# Nanobody edits at the surface of MazF

The target is the bacterial endoribonuclease MazF: MIEVRRGDVVLVAFPFVSESQVQRKRRPALVVQSDRYNRRRAAVIIAAITSSRAHQELPSKVAVAKDSPEGLSAGLKLDSVVDCQTLATVPREEIVRRLGRFSPEFMRIVDRALEDALGLTPPT

The starting binder is a 126-residue nanobody: QVQLQESGGGLVQAGGSLRLSCAASGSIISIYAMGWYRQAPGKEREFVAGISVFGSTDYADSVKGRFTISRDNAKNTVYLQMNSLKPEDTAVYYCAVGRGYTVDKARLKPSEYAYWGQGTQVTVSS

Predicted structure:
Amino acid sequence: MIEVRRGDVVLVAFPFVSESQVQRKRRPALVVQSDRYNRRRAAVIIAAITSSRAHQELPSKVAVAKDSPEGLSAGLKLDSVVDCQTLATVPREEIVRRLGRFSPEFMRIVDRALEDALGLTPPT
Amino acid sequence: QVQLQESGGGLVQAGGSLRLSCAASGSIISIYAMGWYRQAPGKEREFVAGISVFGSTDYADSVKGRFTISRDNAKNTVYLQMNSLKPEDTAVYYCAVGRGYTVDKARLKPSEYAYWGQGTQVTVSS
């Protein structure tokens, strides 16, 4: 069972349906669960990381160029998008391995995207 | 809040080269589309070059083959390499950063840029 922290980029075995069959593909995902719960729970909240070709221009999505410091530190091999609208709780055993992590600076950008996706507006 | 500072302008003879730099502060620019515009005296600001979040590029017809936009996300900087300069290229050159969304377009409408630099003068003499 792999230990994870908020900001880790992990490879997850996602279930999906194709032609009425459930299959699993390994895809990168971002751990967004509080570290308070990362130490305690059998499940982990993640945000999907998808290829850049399918994304829409939304404040809930954050670009990660593969050759940027962010993409390199995260271990991403493709231009990618952190999709904060696509959140899942996955069992820890579905985490295959850690690919890397995002810096605290980049995670603050992700936090704004999560707030947008979840309808959380800070008081002004 | 992104702040943009252009540099690298100056006086150059026709046929020469210059490289403009646009250093950004206040946020990571790897998540934004970036562009270069120019404005000659008495004329409207016009598009020169753009680069998308993921690196696709677009150019005004007047500069294609002579100018190259690039980005160095590690240095938080965008460049415009200008070769085979002509007197018609004389202008103030402005760097611009797109809105806070992920935008995989190399050329945005002017209203879609959130912040603009102060500009750098390029003067091409014959």
């Amino acid at each position: 069972m792999i230990e994870v922290r908020r900001g880790d980029v992990v490879l997850v075995a996602f279930p999906f349906v194709s032609e009425s069959q459930v299959q699993r593909k390994r895809r990168p995902a971002l751990v967004v669960q509080s570290d308070r719960y990362n130490r305690r729970r059998a499940a982990v909240i993640i945000a999907a990381i998808t290829s850049s070709r399918a994304h829409q221009e939304l404040p809930s999505k954050v670009a990660v160029a593969k050759d940027s410091p962010e993409g390199l530190s995260a271990g991403l091999k493709l231009d990618s998008v952190v999709d904060c609208q696509t959140l899942a709780t996955v069992p820890r055993e579905e985490i295959v391995r850690r690919l890397g992590r995002f810096s605290p600076e980049f995670m603050r950008i992700v936090d704004r995207a999560l707030e947008d996706a979840l309808g959380l507006t800070p008081p002004t | 809040q992104v702040q943009l500072q252009e540099s690298g302008g100056g006086l150059v003879q026709a046929g020469g080269s210059l490289r403009l730099s646009c250093a950004a502060s206040g946020s990571i620019i790897s998540i934004y589309a970036m562009g270069w515009y120019r404005q000659a005296p008495g004329k409207e600001r016009e598009f020169v070059a753009g680069i998308s979040v993921f690196g696709s590029t677009d150019y005004a017809d007047s500069v294609k083959g002579r100018f190259t936009i690039s980005r160095d996300n590690a240095k938080n900087t965008v460049y415009l390499q200008m070769n085979s300069l002509k007197p018609e290229d004389t202008a103030v050159y402005y760097c611009a950063v797109g809105r806070g969304y992920t935008v995989d377009k190399a050329r945005l409408k002017p209203s879609e840029y959130a912040y603009w630099g102060q500009g750098t003068q390029v003067t091409v003499s014959s």

Numbering runs sequentially along each chain rather than following an antibody scheme. Every structure and binding outcome here is computed, not measured.

At the start, the binder's CDR1 lies against helices of the target, with Ile28 and Ile31 on the target's Phe106 and Ile109, and Ser30 hydrogen-bonded to its Glu70. In CDR2, Val53 and Phe54 cover the target's strand residue Ala63. CDR3 also touches Ala63 and reaches the target loop spanning Glu57 to Pro59. Each mutant is made from and compared with the parent, the best design so far.

## p.Ile31Val

With p.Ile31Val, the binder is predicted to be on par with the parent. This CDR1 side chain loses a carbon but stays on the target's Phe106 and Ile109 and picks up Val62. Either branched hydrocarbon apparently suits this nonpolar patch. The parent keeps Ile31.

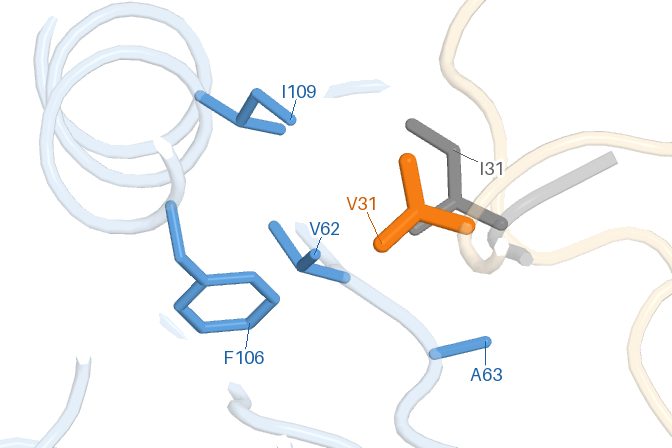
Binder edit p.Ile31Val, old side chain gray and new orange, with the target's Val62, Ala63, Phe106 and Ile109 in blue. Throughout, dashed lines are the polar contacts of just the one model drawn; the text counts only contacts that most of the models share.

## p.Thr102Phe and p.Val103Thr

The variant with p.Thr102Phe and p.Val103Thr is predicted to bind better. In CDR3, Thr102 touches only the target's Ala63, whereas the phenyl ring also reaches His55, Lys61 and Val81. Next door, Thr103 keeps valine's shape and its contact with the target's Glu57, while adding a hydrogen bond to it. Both burial and polar pairing could help, and their shares cannot be separated. This mutant becomes the parent.

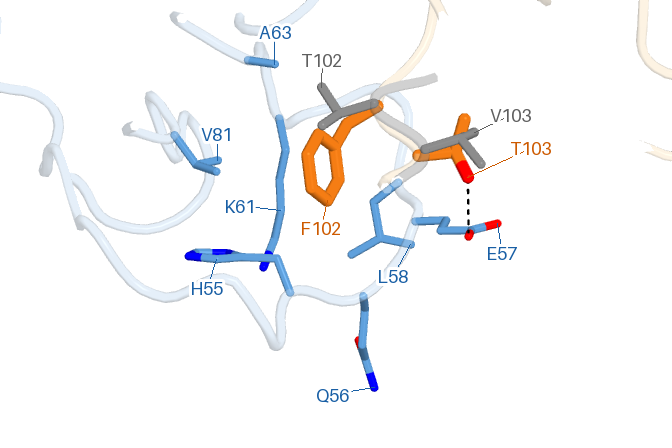
Binder edits p.Thr102Phe and p.Val103Thr near the target's His55, Glu57, Lys61, Ala63 and Val81.

## p.Phe54Ile and p.Asp104Trp

Together, p.Phe54Ile and p.Asp104Trp seem to hurt predicted binding badly. The mutant has no reliable docked position. In the parent, CDR2's Phe54 spreads over the target's Ala63, Ala65, Asp79 and Val81, while CDR3's Asp104 only grazes Glu57. Isoleucine may cover less than the ring, or tryptophan may be too bulky. Neither edit is kept.

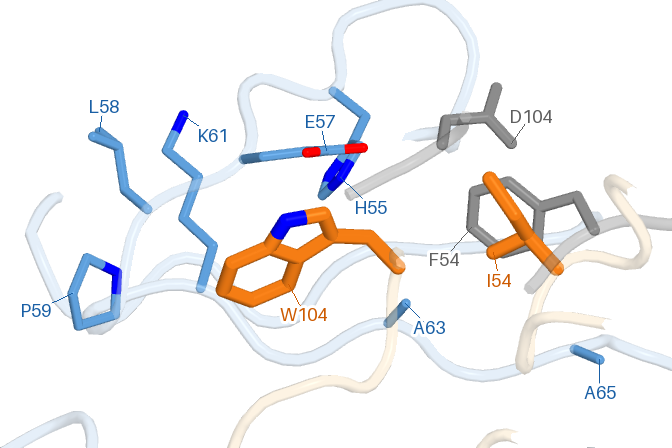
Binder edits p.Phe54Ile and p.Asp104Trp with the target's His55, Glu57, Ala63 and Ala65.

## p.Ile31Asn and p.Phe102Ser

Carrying p.Ile31Asn and p.Phe102Ser, the nanobody is likely a far poorer binder than the parent. The complex cannot be modelled with confidence. Ile31 on the target's Ile109 and Phe102 on its Ala63 and Val81 both give way to polar side chains. Lost hydrophobic burial at either site is a reasonable explanation, and the parent stands.

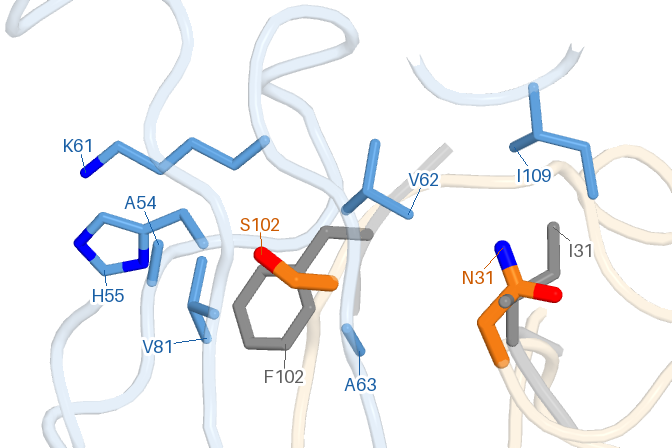
Binder edits p.Ile31Asn and p.Phe102Ser by the target's His55, Lys61, Val81 and Ile109.

## p.Phe54Arg and p.Phe102His

The p.Phe54Arg and p.Phe102His variant is expected to bind much worse. No dependable arrangement emerges. In the parent, both phenyl rings rest on the target's Ala63 and Val81. Arginine could in principle pair with the target's Asp79, and histidine is still a ring, but each probably makes a poorer cover for that nonpolar surface. The pair is dropped.

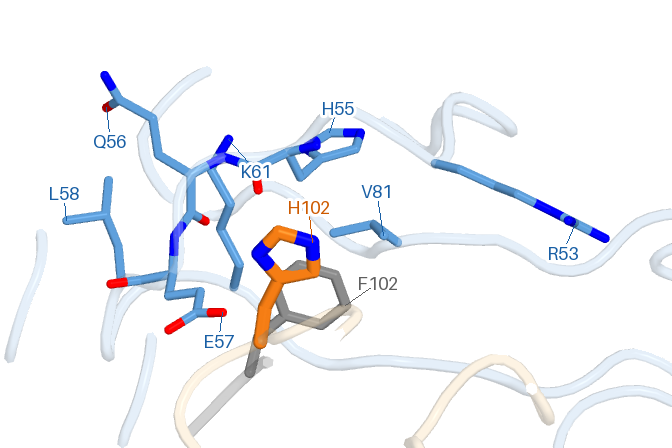
Binder edit p.Phe102His, laid onto the parent's pose, among the target's His55, Glu57, Lys61 and Val81.

## p.Gly100Leu

Here p.Gly100Leu seems to hurt predicted binding. Neither glycine nor leucine holds a steady target contact at this CDR3 position, but the surroundings shift. The binder's Tyr101 gains the target's Val62 and a hydrogen bond to the Pro59 backbone, and its Ile31 gains Phe106. Meanwhile Phe102 comes off the target's His55, Lys61 and Ala63, a loss that plausibly outweighs those gains. Gly100 stays.

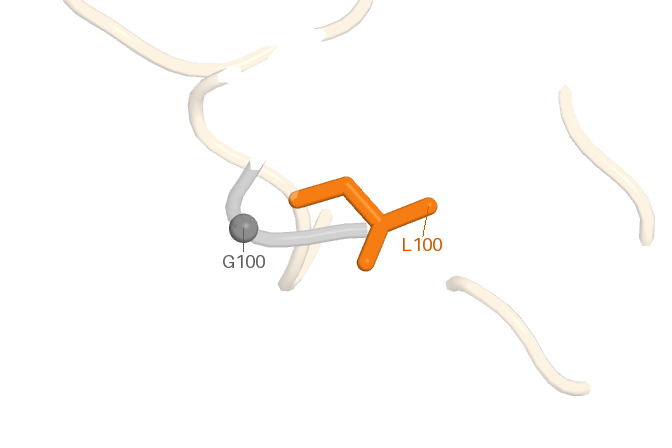
Binder edit p.Gly100Leu, with no target residue close enough to be drawn.

## p.Ile28Arg and p.Tyr101Met

With p.Ile28Arg and p.Tyr101Met, the binder is likely far weaker than the parent. Its placement becomes uncertain. The parent's Ile28 nestles among the target's Glu70, Glu105, Phe106 and Ile109, and Tyr101 lies along Glu57, Leu58 and Pro59. Despite the nearby acids, arginine may fit the nonpolar part of that site poorly, or methionine may be no substitute for a flat ring. Both edits are discarded.

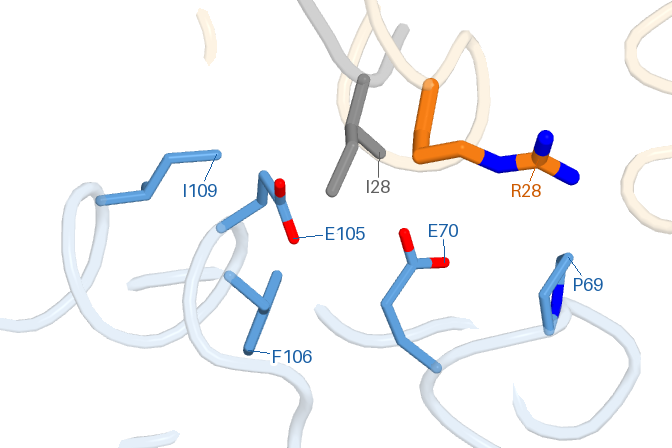
Binder edit p.Ile28Arg beside the target's Glu70, Glu105, Phe106 and Ile109.

## p.Val53Pro and p.Asp104Leu

The variant combining p.Val53Pro and p.Asp104Leu is predicted to bind better. Pro53 sits on the target's Ala63 just as valine does, and Leu104 only brushes Ala54, His55 and Glu57, so contacts explain little. Proline may stiffen CDR2, and removing the aspartate may relieve repulsion from the target's Glu57. Both edits pass into the new parent.

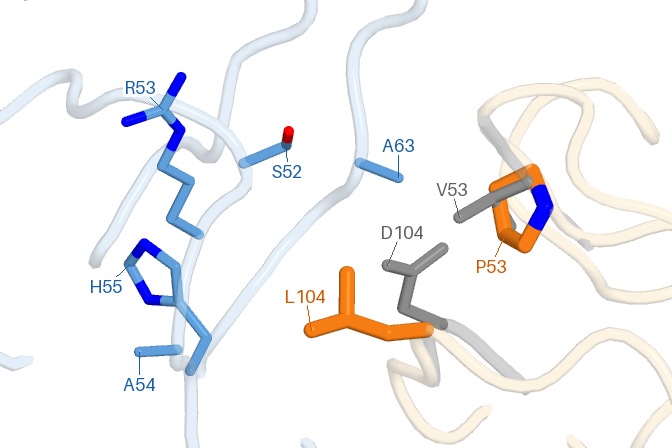
Binder edits p.Val53Pro and p.Asp104Leu near the target's Ser52, Ala54, His55 and Ala63.

## p.Ser27Leu and p.Leu104Ser

The pair p.Ser27Leu and p.Leu104Ser seems to hurt predicted binding severely. The mutant finds no convincing place on the target. Yet both original residues are peripheral, with CDR1's Ser27 skimming the target's Ile109 and Leu104 skimming Ala54, His55 and Glu57. Such light contacts do not account for the drop. The parent is unchanged.

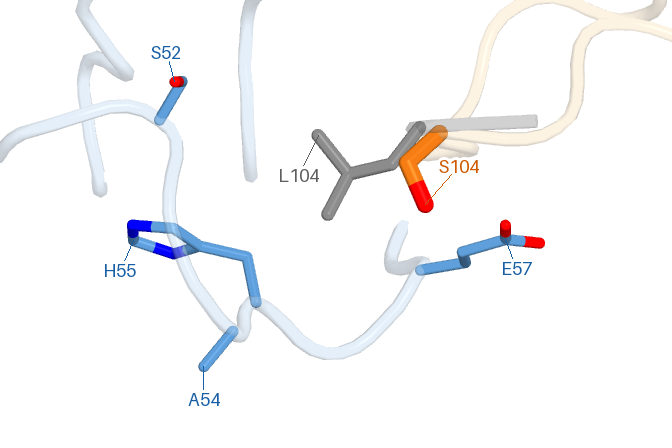
Binder edit p.Leu104Ser, laid onto the parent's pose, with the target's Ser52, Ala54, His55 and Glu57.

## p.Ser30Thr and p.Leu104Ile

Given p.Ser30Thr and p.Leu104Ile, the nanobody is likely a much poorer binder than the parent. Its docking is no longer well defined. Threonine retains the hydroxyl that Ser30 offers the target's Glu70, and isoleucine is as nonpolar as the lightly engaged Leu104. Both, however, branch at the beta carbon, which might crowd either loop. Neither is retained.

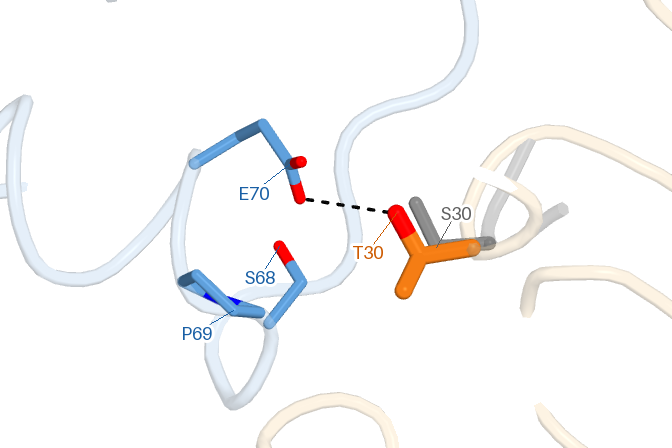
Binder edit p.Ser30Thr next to the target's Ser68, Pro69 and Glu70.

## p.Ile31Val with Pro53 and Leu104

On the current parent, the p.Ile31Val variant is predicted to bind about the same. Ile31 touches the target's Ile109, whereas valine touches Val62 and Phe106. This looks like an even exchange within one hydrophobic patch, and isoleucine stays.

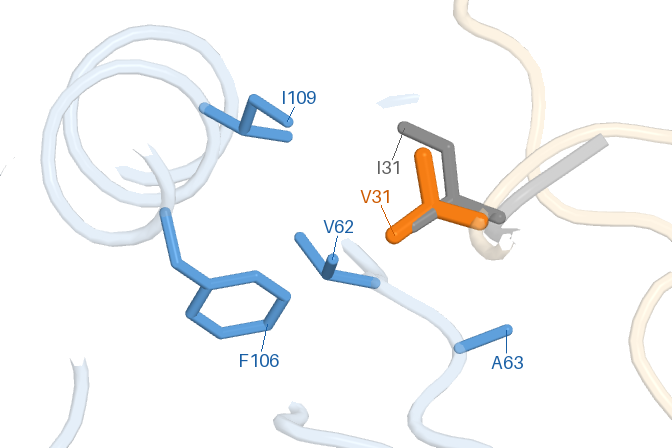
Binder edit p.Ile31Val with the target's Val62, Ala63, Phe106 and Ile109.

## p.Phe54Tyr and p.Phe102Tyr

Combining p.Phe54Tyr and p.Phe102Tyr seems to hurt predicted binding greatly. No trustworthy complex results, although each ring gains only a hydroxyl. The parent's rings converge on the target's Ala63 and Val81, and at least one may lack room or a partner for a polar tip. Both phenylalanines remain.

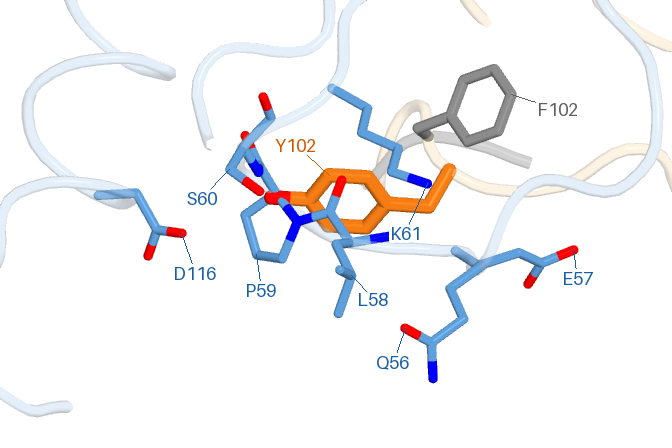
Binder edit p.Phe102Tyr, laid onto the parent's pose, near the target's Glu57, Leu58, Pro59 and Lys61.

## p.Leu104Thr

With p.Leu104Thr alone, the binder is likely poorer than the parent. Leucine's glancing contacts with the target's Ala54, His55 and Glu57 become equally faint ones with Ser52 and Glu57, and the binder's Phe54 loses the target's Val81. The effect may be indirect, with leucine helping to position the loops. Leu104 is kept.

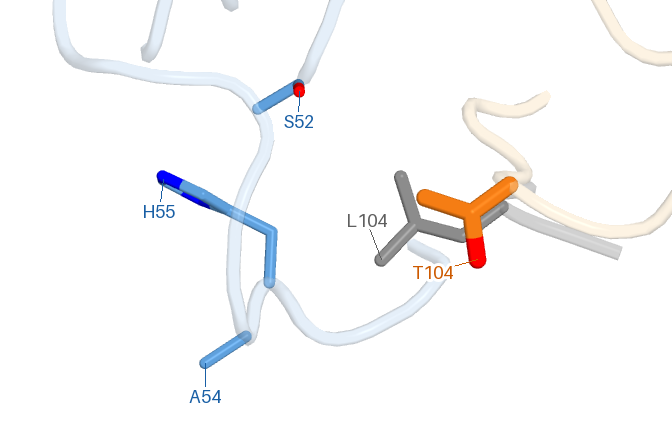
Binder edit p.Leu104Thr beside the target's Ser52, Ala54 and His55.

## p.Thr103His

The p.Thr103His variant is expected to bind far worse. Thr103 lies against the target's Glu57 and hydrogen-bonds to it, while histidine hardly reaches it. The binder's Phe102 picks up Glu57, evidently without compensating. Since the starting valine also rests on Glu57, compact shape probably matters alongside the hydroxyl. Thr103 stays.

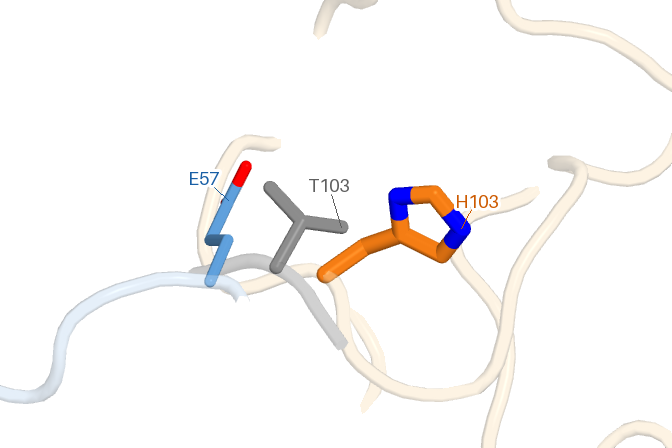
Binder edit p.Thr103His and the target's Glu57.

## p.Gly100Leu with Pro53 and Leu104

On this parent, p.Gly100Leu seems to help predicted binding. Where glycine has no steady contact, leucine now rests on the target's Glu57 and Pro59. The binder's Tyr101 leaves Pro59 for Val62 and forms a backbone-to-backbone hydrogen bond with Ala63, which Ile31 also reaches. Phe54 loses the target's Val81, but Phe102 holds its contacts. The same edit fares worse before Pro53 and Leu104 are present, so one or both presumably let CDR3 accommodate it. The edit is kept.

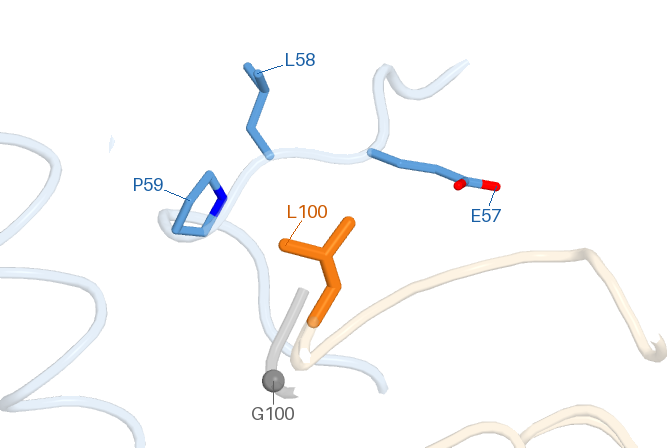
Binder edit p.Gly100Leu by the target's Glu57, Leu58 and Pro59.

## The resulting design

The best design overall carries p.Val53Pro, p.Gly100Leu, p.Thr102Phe, p.Val103Thr and p.Asp104Leu. It is predicted to bind far better than the starting nanobody, with moderate confidence in the modelled interface.

Its sequence is: QVQLQESGGGLVQAGGSLRLSCAASGSIISIYAMGWYRQAPGKEREFVAGISPFGSTDYADSVKGRFTISRDNAKNTVYLQMNSLKPEDTAVYYCAVGRLYFTLKARLKPSEYAYWGQGTQVTVSS

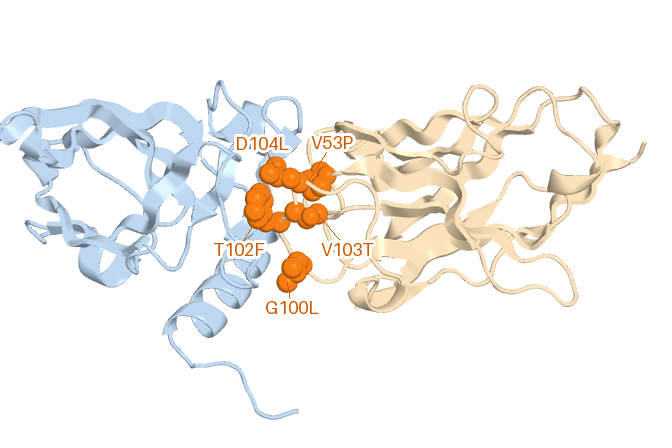
The whole final complex, target pale blue and binder pale orange, with side chains that differ from the start as orange spheres.

## What MazF wants from a binder

The predictions favor nonpolar cover over the target's strand surface around Val62, Ala63 and Val81. The binder's Phe54, Phe102 and Pro53 supply it, while Tyr101 bonds to the Ala63 backbone and extends to Ile109, Arg112 and Ala113. On the helices, the models favor Ile28, either isoleucine or valine at binder position 31, and Ser30's hydrogen bond to the target's Glu70.

Around the target's Glu57, they favor a compact hydrogen-bond donor at binder position 103, with leucine at 104 and, in this background, at 100. In the final model, that glutamate also takes a hydrogen bond from the binder's Leu104 backbone and a salt bridge from its Lys105.

The clearest things to avoid, by these predictions, are histidine at binder position 103 and threonine at 104, each tested alone. Replacing Phe54 or Phe102 and putting polar residues at 28 or 31 also look risky, though that evidence comes only from paired edits. Leu100 shows that an edit's predicted value can reverse once other positions change.